# Designing a nanobody against an Actinoplanes ricin B lectin domain-containing protein

The target, a ricin B lectin domain-containing protein from Actinoplanes: MPRLPRVLAALVAGTTAFAPVPAPPPLHQGRVFTKADDTRCLTGGAVGALLSVRACDDQTPGQRWYQASTGALYNGLNCIRAEGALVRVAACNGGDPAQDWWFIEEIRSGRYGPCLTDEGDGTVRLQPCTWTLNQKWISSS

The starting nanobody, numbered sequentially along its chain: QVQLVESGGGLVQVGGSLRLSCVVSGSIPSVYIIGWYRQAPGKRREMVADIHFEDATFYAGSVKGRFTISRDNAKKTSYLQMNNVKPEDTGVYYCRLETDGDYWGQGTQVTVSS

Computed backbone of the complex, before any changes:
């Protein structure tokens, strides 16, 4: 009977050092535009500015959008705040429910609230959700 | 006092790669954006890329797909990996830290030769 030699593989025990947990990837980042029109971008700016849509331009500071894995939605270092049907740039306040946004395809004010809408004239308003392309937003970093 | 120091600039051939580093010293808030701007002679300074403290990024269209911004929190360092460089990437590259203040480094020269 032929016998094959066995090579004893020594398993080196791995280190017990704690590895940091990787941060989850951001939910959205970059420019934001509707499925209806990718040439005009969601635009904020300084605190107090009304949210609008304007021609996409990489050098326009108000067109930089970041959504952390926690769901917080940023325009630069600021947030956005629902004020009735209008939306304004505001200093971030995690305790303000008017700054809670749900961005899957629609951008909703609150989980079940109205939808951010490109009105077609450069203005942006919160409207009842209609599932139309002017209420479906894409982020593209 | 917050200070930013860029390094890694130099001469690179068209199509080559270069990595820039920006080390932040001093105490900074937990909410910030760190990024890279560049200025060619006779041109205005322009945004290249930035990274939000929660790792979301923004890229200028002229560099998207070629440049990658990253950060290392333990080293308080941001990196700009520049791949497939073009002559129009020539300029002085500045690190910028946006907090409740606005801080700039001194710049590092990048020269893309044909």
């Amino acid at each position: 009977m032929p016998r094959l030699p066995r090579v004893l593989a020594a398993l080196v025990a791995g280190t017990t050092a704690f590895a940091p947990v990787p941060a989850p990837p951001p939910l959205h980042q970059g420019r934001v535009f509707t499925k209806a029109d990718d040439t005009r971008c969601l635009t904020g700016g300084a605190v107090g500015a009304l949210l609008s849509v304007r021609a996409c331009d990489d050098q326009t500071p108000g067109q930089r959008w970041y959504q952390a894995s926690t769901g917080a939605l940023y325009n630069g270092l600021n947030c956005i705040r629902a004020e009735g049907a209008l939306v304004r740039v505001a200093a971030c306040n995690g305790g303000d429910p008017a700054q809670d946004w749900w961005f899957i395809e629609e951008i909703r004010s609150g989980r079940y609230g109205p939808c951010l809408t490109d009105e077609g004239d450069g203005t942006v308003r919160l409207q009842p959700c209609t599932w139309t392309l002017n209420q479906k937003w894409i982020s593209s970093s | 006092q917050v200070q930013l120091v860029e390094s890694g600039g130099g001469l690179v051939q068209v199509g080559g790669s270069l990595r820039l580093s920006c080390v932040v010293s001093g105490s900074i808030p937990s909410v910030y954006i760190i990024g890279w701007y560049r200025q060619a002679p006779g041109k205005r300074r322009e945004m290249v890329a930035d990274i939000h403290f929660e790792d979301a990024t923004f890229y200028a269209g002229s560099v998207k797909g070629r440049f990658t911004i990253s950060r290392d929190n333990a080293k308080k360092t941001s990196y700009l990996q520049m791949n497939n460089v073009k002559p129009e990437d020539t300029g002085v590259y500045y690190c910028r830290l946006e907090t409740d203040g606005d801080y700039w480094g001194q710049g590092t020269q990048v020269t893309v030769s044909s």

Every structure and outcome here is a computed prediction, not a laboratory measurement.

## Round 1: F58->V and T99->I

The binder's F58, in CDR2, rests against target G30, R31, R64 and Y66, while its T99, in CDR3, grazes target L77. If F58->V and T99->I were adopted, would they be worth keeping?

Result: No, predicted binding declines sharply, and the starting design remains the current lead. The variant has no reliable placement on the target. Valine may be too small to cover the same surface as the ring, though either mutation could contribute.

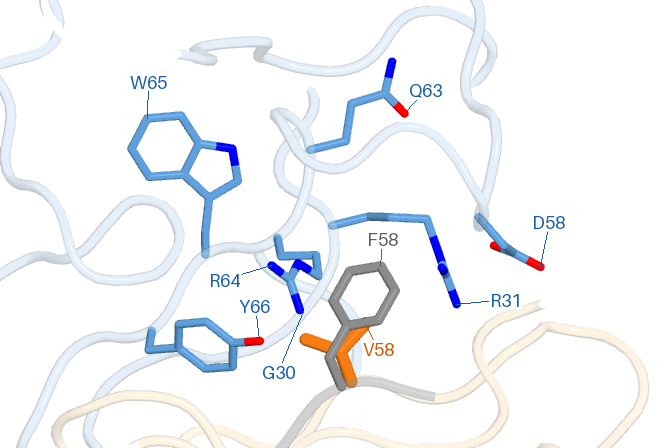
F58->V is overlaid on the earlier pose near target G30, R31, R64 and Y66, with the old side chain gray, the new one orange and target residues blue. Here and below, any dashes link polar atoms that lie close in one sampled model; the text counts only contacts that most of the models share.

## Round 2: F58->R and T99->K

F58->R and T99->K put positive charges at the same binder positions, one beside target R31 and R64, the other near target L77. How would you summarise the consequence for binding?

Result: Greatly reduced predicted binding, so the current lead stands. No convincing complex forms. An arginine between two target arginines plausibly suffers repulsion, although its effect is not separated from the lysine's.

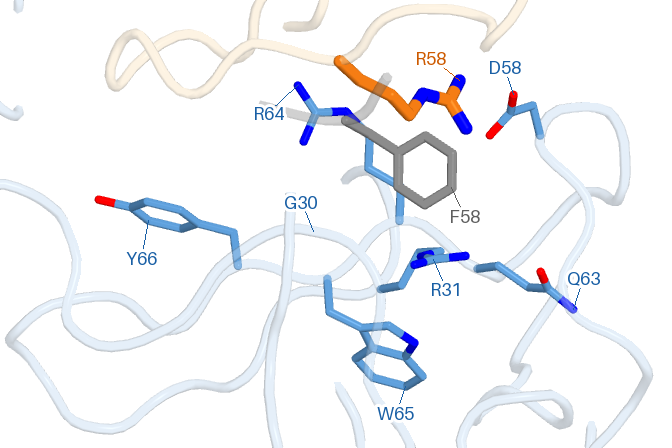
F58->R is shown with target G30, R31, R64 and Y66.

## Round 3: F53->Y and A56->P

In CDR2, the binder's F53 leans on target Y74, and its A56 on target P26 and Y66. Which direction does affinity move with F53->Y and A56->P?

Result: Downward in the prediction, and neither mutation is kept. Binder Y53 only brushes target Y74, binder P56 retains target Y66 but not P26, and binder K64 stops packing against target S141. Looser packing may explain the decline.

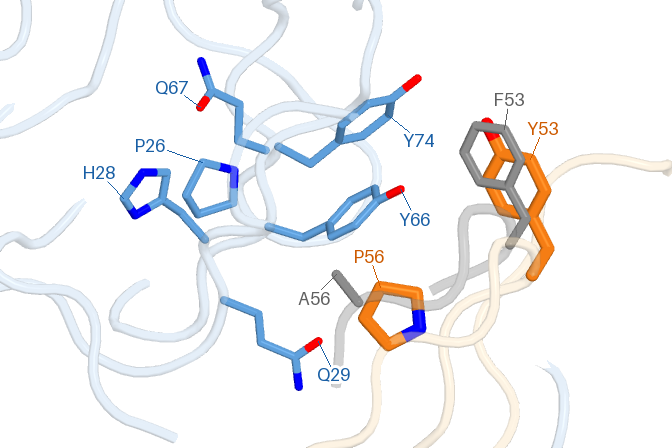
A56->P and F53->Y appear beside target P26, Y66 and Y74.

## Round 4: Y59->R and E98->G

The binder's Y59, in CDR2, makes a backbone hydrogen bond to target R31, and its E98, in CDR3, forms a salt bridge with target R64. Is this binder improved by Y59->R and E98->G?

Result: It appears so; predicted binding improves, and this becomes the current lead. Binder R59 keeps the backbone bond, and binder G98 lightly touches target L77. Target R64 loses its salt bridges to both binder E98 and D50, so the contacts do not explain the gain.

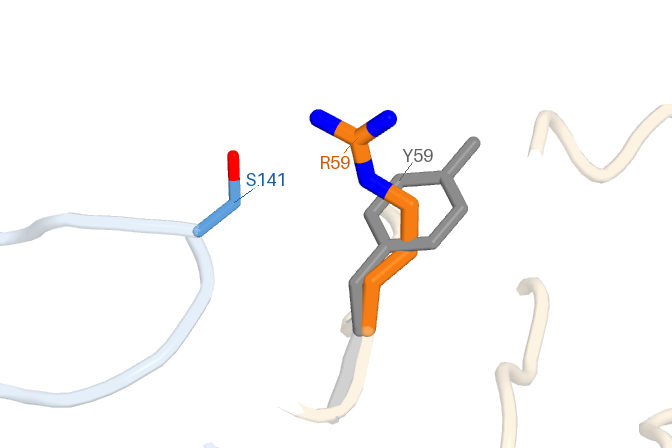
Y59->R is shown near target S141, with the old binder overlaid on the new pose.

## Round 5: S30->V and V31->L

In CDR1, the binder's S30 has no lasting target contact, and its V31 just reaches target L77. Would dropping S30->V and V31->L from the panel mean missing a better binder?

Result: No, drop them; modelled binding declines steeply. The variant cannot be placed with confidence. The sparse original contacts offer no explanation, though bulkier side chains might disturb the loop.

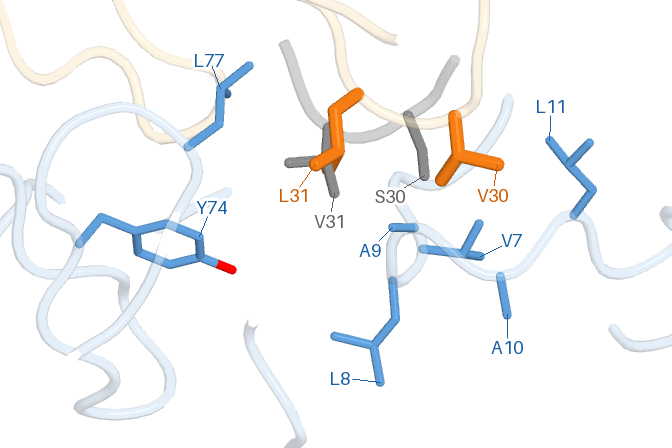
V31->L and S30->V are overlaid on the earlier pose near target L8, A9, Y74 and L77.

## Round 6: S30->I and T57->S

Binder S30 lacks a steady partner, while binder T57, in CDR2, makes a backbone hydrogen bond to target Q29. Would S30->I and T57->S be worth keeping?

Result: No, computed binding is far worse, and the current lead stays. No dependable pose emerges. Both pairs that make position 30 hydrophobic fare badly, hinting at a preference for serine, but neither isolates it.

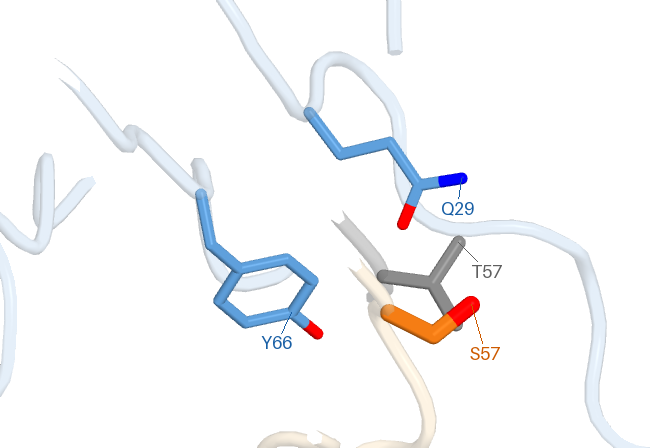
T57->S is shown with target Q29 and Y66.

## Round 7: V31->I and R59->Y

V31->I enlarges a binder residue that skims target L77, and R59->Y restores tyrosine where the binder's backbone bonds to target R31. What is the binding consequence, in brief?

Result: Reduced predicted binding, so neither is kept. Binder I31 still skims target L77, but binder Y59 makes only faint contact with target R31. The salt bridge from binder D50 to target R64 returns. Together with round 4, this suggests that arginine suits position 59, without proving it.

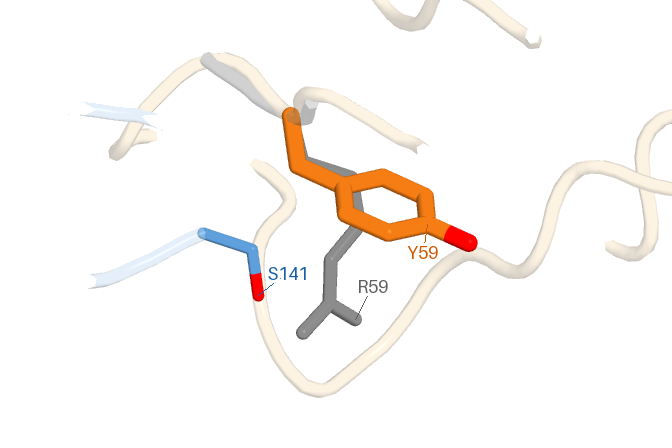
R59->Y appears beside target S141.

## Round 8: V31->G and Y32->W

The binder's CDR1 residues V31 and Y32 both make glancing contact with target L77. Which way does affinity move with V31->G and Y32->W?

Result: Far downward, by prediction, and the current lead holds. The binding pose becomes uncertain. A flexible glycine beside a bulky tryptophan could reshape CDR1, but no contacts confirm that.

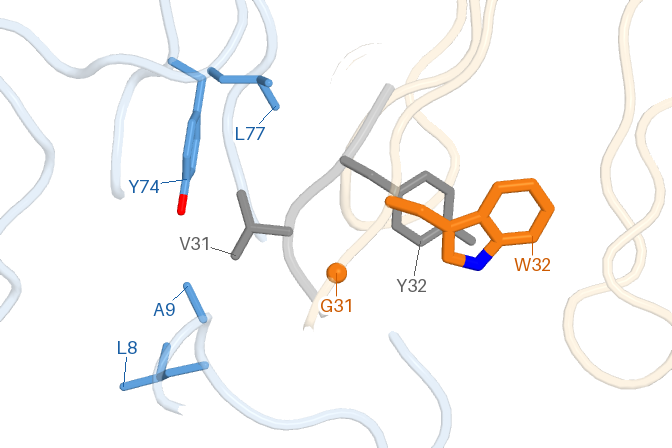
V31->G and Y32->W are overlaid on the earlier pose near target L8, A9, Y74 and L77.

## Round 9: A56->F and R59->G

Binder A56 sits against target P26 and Y66, and binder R59 holds target R31 through a backbone bond. Do A56->F and R59->G improve the binder?

Result: It appears not; predicted binding worsens greatly, and both are discarded. Binder F56 adds target A68, but binder G59 loses steady contact. Binder D50 trades its hydrogen bond to target Y66 for the salt bridge to target R64. The binder's V31 and F53 settle onto target L77, while its I33 leaves target Y66 and its E54 leaves target A68. The interface seems to shift, perhaps losing more than it gains.

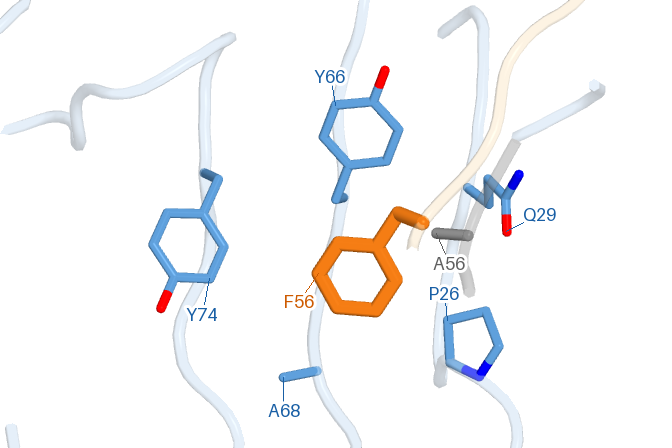
A56->F is shown among target P26, Y66 and A68.

## Round 10: V31->Y and F58->D

Binder V31 grazes target L77, and binder F58 nestles among target G30, R31, D58, R64 and Y66. If we left out V31->Y and F58->D, would we miss a better binder?

Result: No, leave them out; expected binding falls heavily. There is no trustworthy pose. Aspartate might seem a match for the target's arginines, but rounds 1, 2 and 10 together suggest that this site prefers a broad ring.

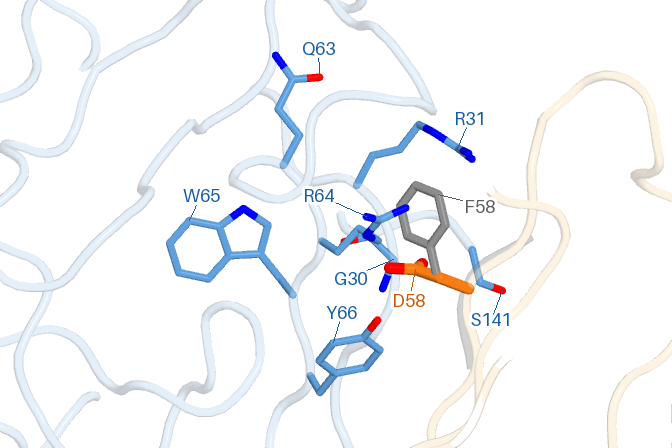
F58->D is overlaid on the earlier pose near target G30, R31, R64 and Y66.

## Round 11: V31->K and E54->T

Binder V31 lies at the edge of target L77, and binder E54, in CDR2, rests on target A68. If V31->K and E54->T were adopted, would they earn their place?

Result: Yes, predicted binding improves, and both join the current lead. Binder K31 brushes target Y74 and L77, while binder T54 contacts target A68 and Y74. Binder F53 gains target L77, and binder A56 moves from target P26 to Q29. Compact, uncharged threonine may fit this largely nonpolar patch better, though the gain belongs to the pair.

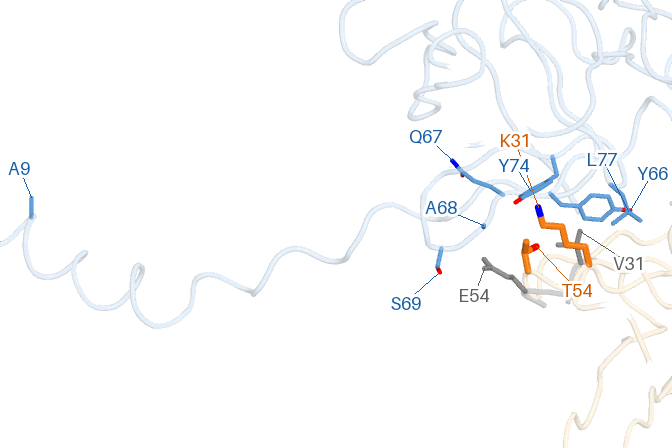
E54->T and V31->K appear with target A68, Y74 and L77.

## Round 12: T57->V and G98->H

Binder T57 has its backbone bond to target Q29, and binder G98 scarcely reaches target L77. How would you sum up the effect of T57->V and G98->H?

Result: Enhanced predicted binding, making this the current lead. Binder V57 forms backbone bonds to target Q29 and S141, and binder R59 gains a bond to the backbone of target S141. Binder H98 lies against target L77. Valine may favor an extended backbone, while histidine supplies surface that glycine lacks. These gains apparently outweigh binder A56 leaving target Q29 and binder R96 nearing the similarly charged target R64.

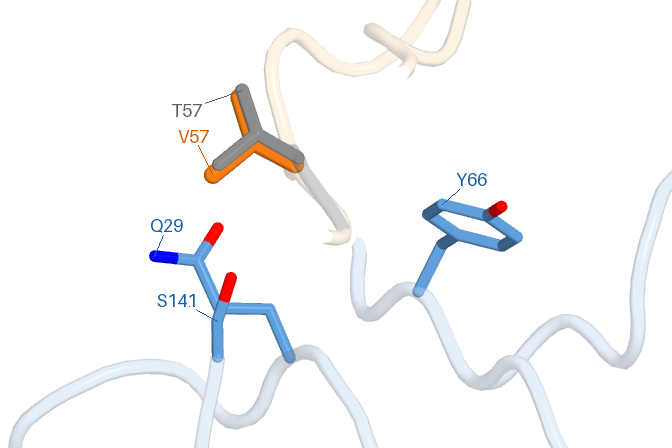
T57->V is shown with target Q29, Y66 and S141.

## Round 13: H52->F and V57->T

The binder's H52, in CDR2, contacts target Y66 and Y74 and hydrogen-bonds to the backbone of target G76. Its V57 bonds to target Q29 and S141. Where does affinity go with H52->F and V57->T?

Result: Sharply downward in the prediction, so the current lead stays. Binder F52 touches target Y66 and G76 but cannot supply histidine's hydrogen bond, and binder T57 has no stable contact. Binder D50 switches from target Y66 to R64, and binder T54 from target A68 and Y74 to Y66. The missing bonds may let CDR2 slip.

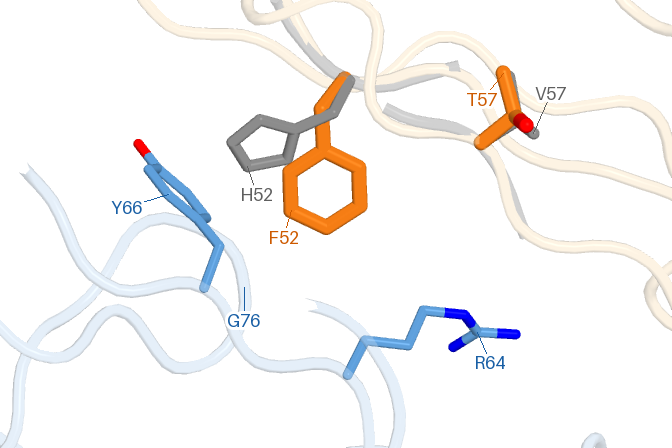
H52->F and V57->T are shown with target R64, Y66 and G76, the old binder overlaid on the new pose.

## Round 14: H52->N and V57->T

H52->N puts a small amide where the binder's ring meets target Y66, Y74 and G76, while V57->T again alters the residue bonded to target Q29 and S141. Is the binder improved?

Result: It appears not; modelled binding is far worse, and neither is kept. No credible pose remains. This variant differs from round 13's only at position 52, suggesting that a ring there helps seat the binder.

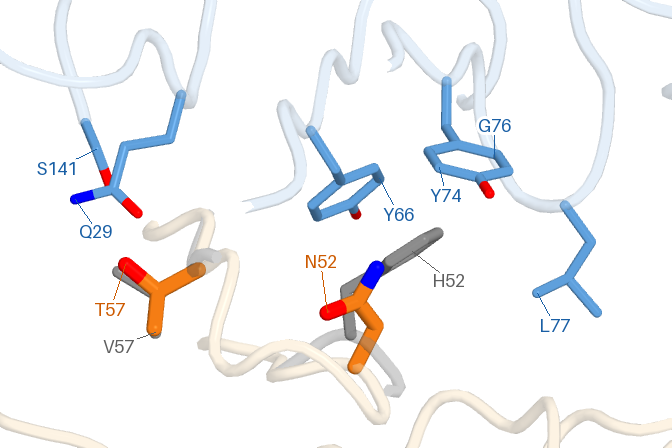
H52->N and V57->T are overlaid on the earlier pose near target Q29, Y66, Y74, G76 and S141.

## Round 15: D50->S and F53->S

Binder D50, in CDR2, both touches and hydrogen-bonds to target Y66, while binder F53 covers target Y74 and L77. Would passing over D50->S and F53->S cost us a better binder?

Result: No, pass them over; predicted binding drops severely. The variant finds no clear position on the target. Serines probably sacrifice both the polar anchor and the hydrophobic cover, though their shares are unknown.

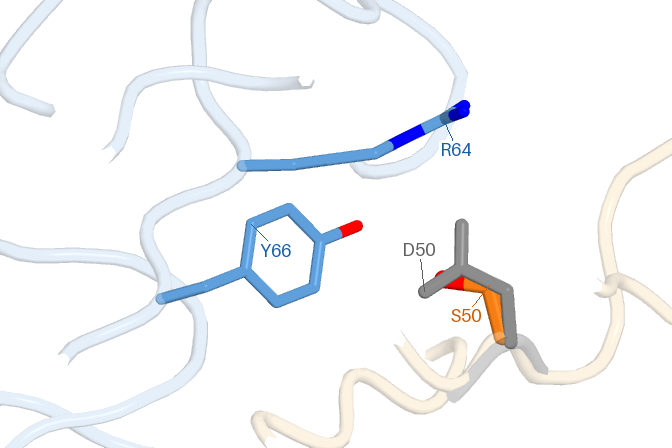
D50->S is overlaid on the earlier pose beside target R64 and Y66.

## Round 16: V57->Q and F58->W

Binder V57 bonds to target Q29 and S141, and binder F58 fits among target G30, R31, D58, R64 and Y66. Would V57->Q and F58->W be worth adopting?

Result: No, computed binding declines greatly, leaving the current lead in place. Binder Q57 only grazes target Q29. Binder W58 gains a bond to the backbone of target D58 but loses target Y66. Binder D50 again swaps target Y66 for R64, and binder T54 leaves target A68 and Y74. Tryptophan may be too large, though glutamine could also contribute.

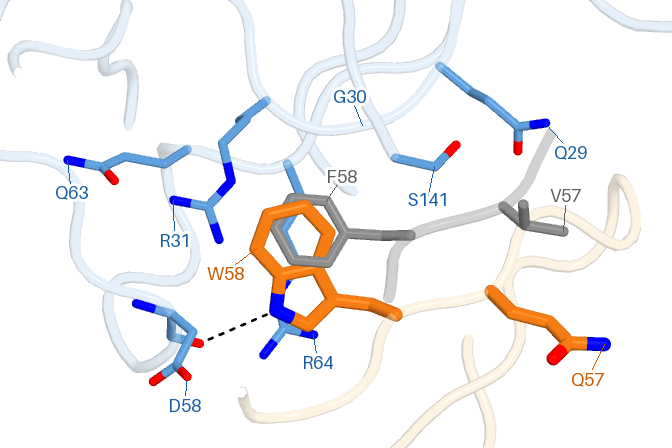
F58->W and V57->Q appear with target Q29, G30, R31, D58 and R64.

## Round 17: V57->L and R59->G

The binder's V57 and R59 bond to target Q29 and R31 respectively, and both to target S141. What is the consequence of V57->L and R59->G?

Result: Greatly reduced predicted binding, so neither is carried forward. Binder L57 keeps only its bond to target Q29, and binder G59 disengages. Binder D50 switches from target Y66 to R64, binder F58 leaves target Y66, and binder K64 loses its bond to target S140. As in round 9, glycine may loosen this stretch of backbone.

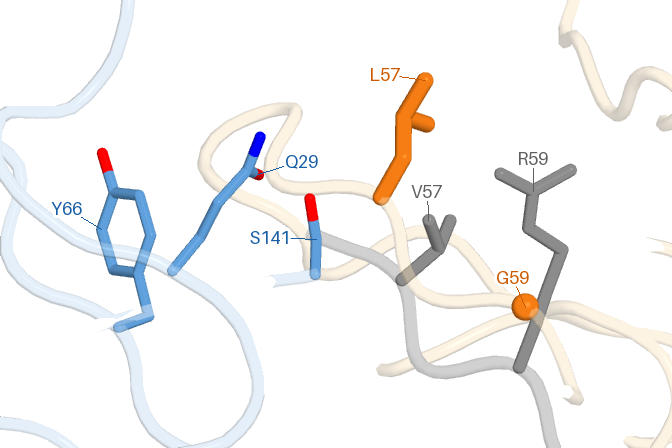
V57->L and R59->G are shown with target Q29, Y66 and S141.

## The resulting design

The best design comes from round 12 and carries V31->K, E54->T, T57->V, Y59->R and E98->H. It is predicted to bind far better than the start, with a confidently modelled interface.

Its sequence: QVQLVESGGGLVQVGGSLRLSCVVSGSIPSKYIIGWYRQAPGKRREMVADIHFTDAVFRAGSVKGRFTISRDNAKKTSYLQMNNVKPEDTGVYYCRLHTDGDYWGQGTQVTVSS

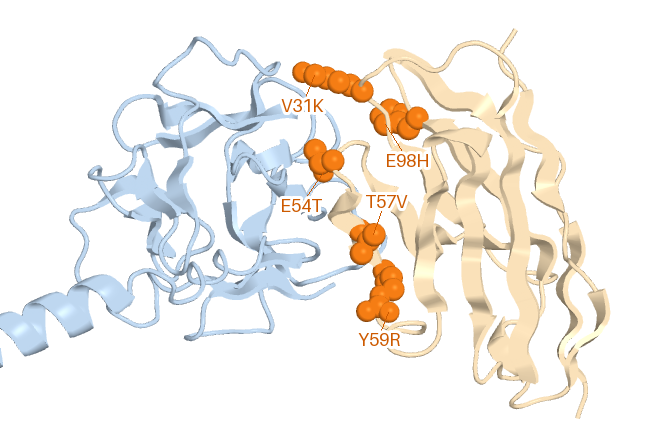
The whole final complex shows the target in pale blue, the binder in pale orange and the side chains that differ from the start as orange spheres.

## What this target wants from a binder

The predictions favor an interface carried by CDR2 and centred on target Y66. Around that tyrosine, the binder does best with aspartate at 50 for a hydrogen bond, histidine at 52 for a ring that can also bond to target G76, a small alanine at 56 and phenylalanine at 58. Binder V57 and R59 add backbone bonds along target Q29, R31 and S141, supported by the binder's framework residues M47, G61 and K64.

For the target's A68, Y74 and L77 patch, the predictions favor uncharged packing partners: binder I33, F53, T54 and H98. Lysine is accommodated nearby at binder position 31.

They disfavor small, charged or oversized replacements for binder F58, replacing its H52, glycine at 59, serines at 50 and 53, and hydrophobic residues at 30. Salt bridges to target R64 appear dispensable, and every variant that gains one while binder D50 loses its bond to target Y66 is predicted to bind far worse. Because the mutations come in pairs, each single-position preference remains an inference.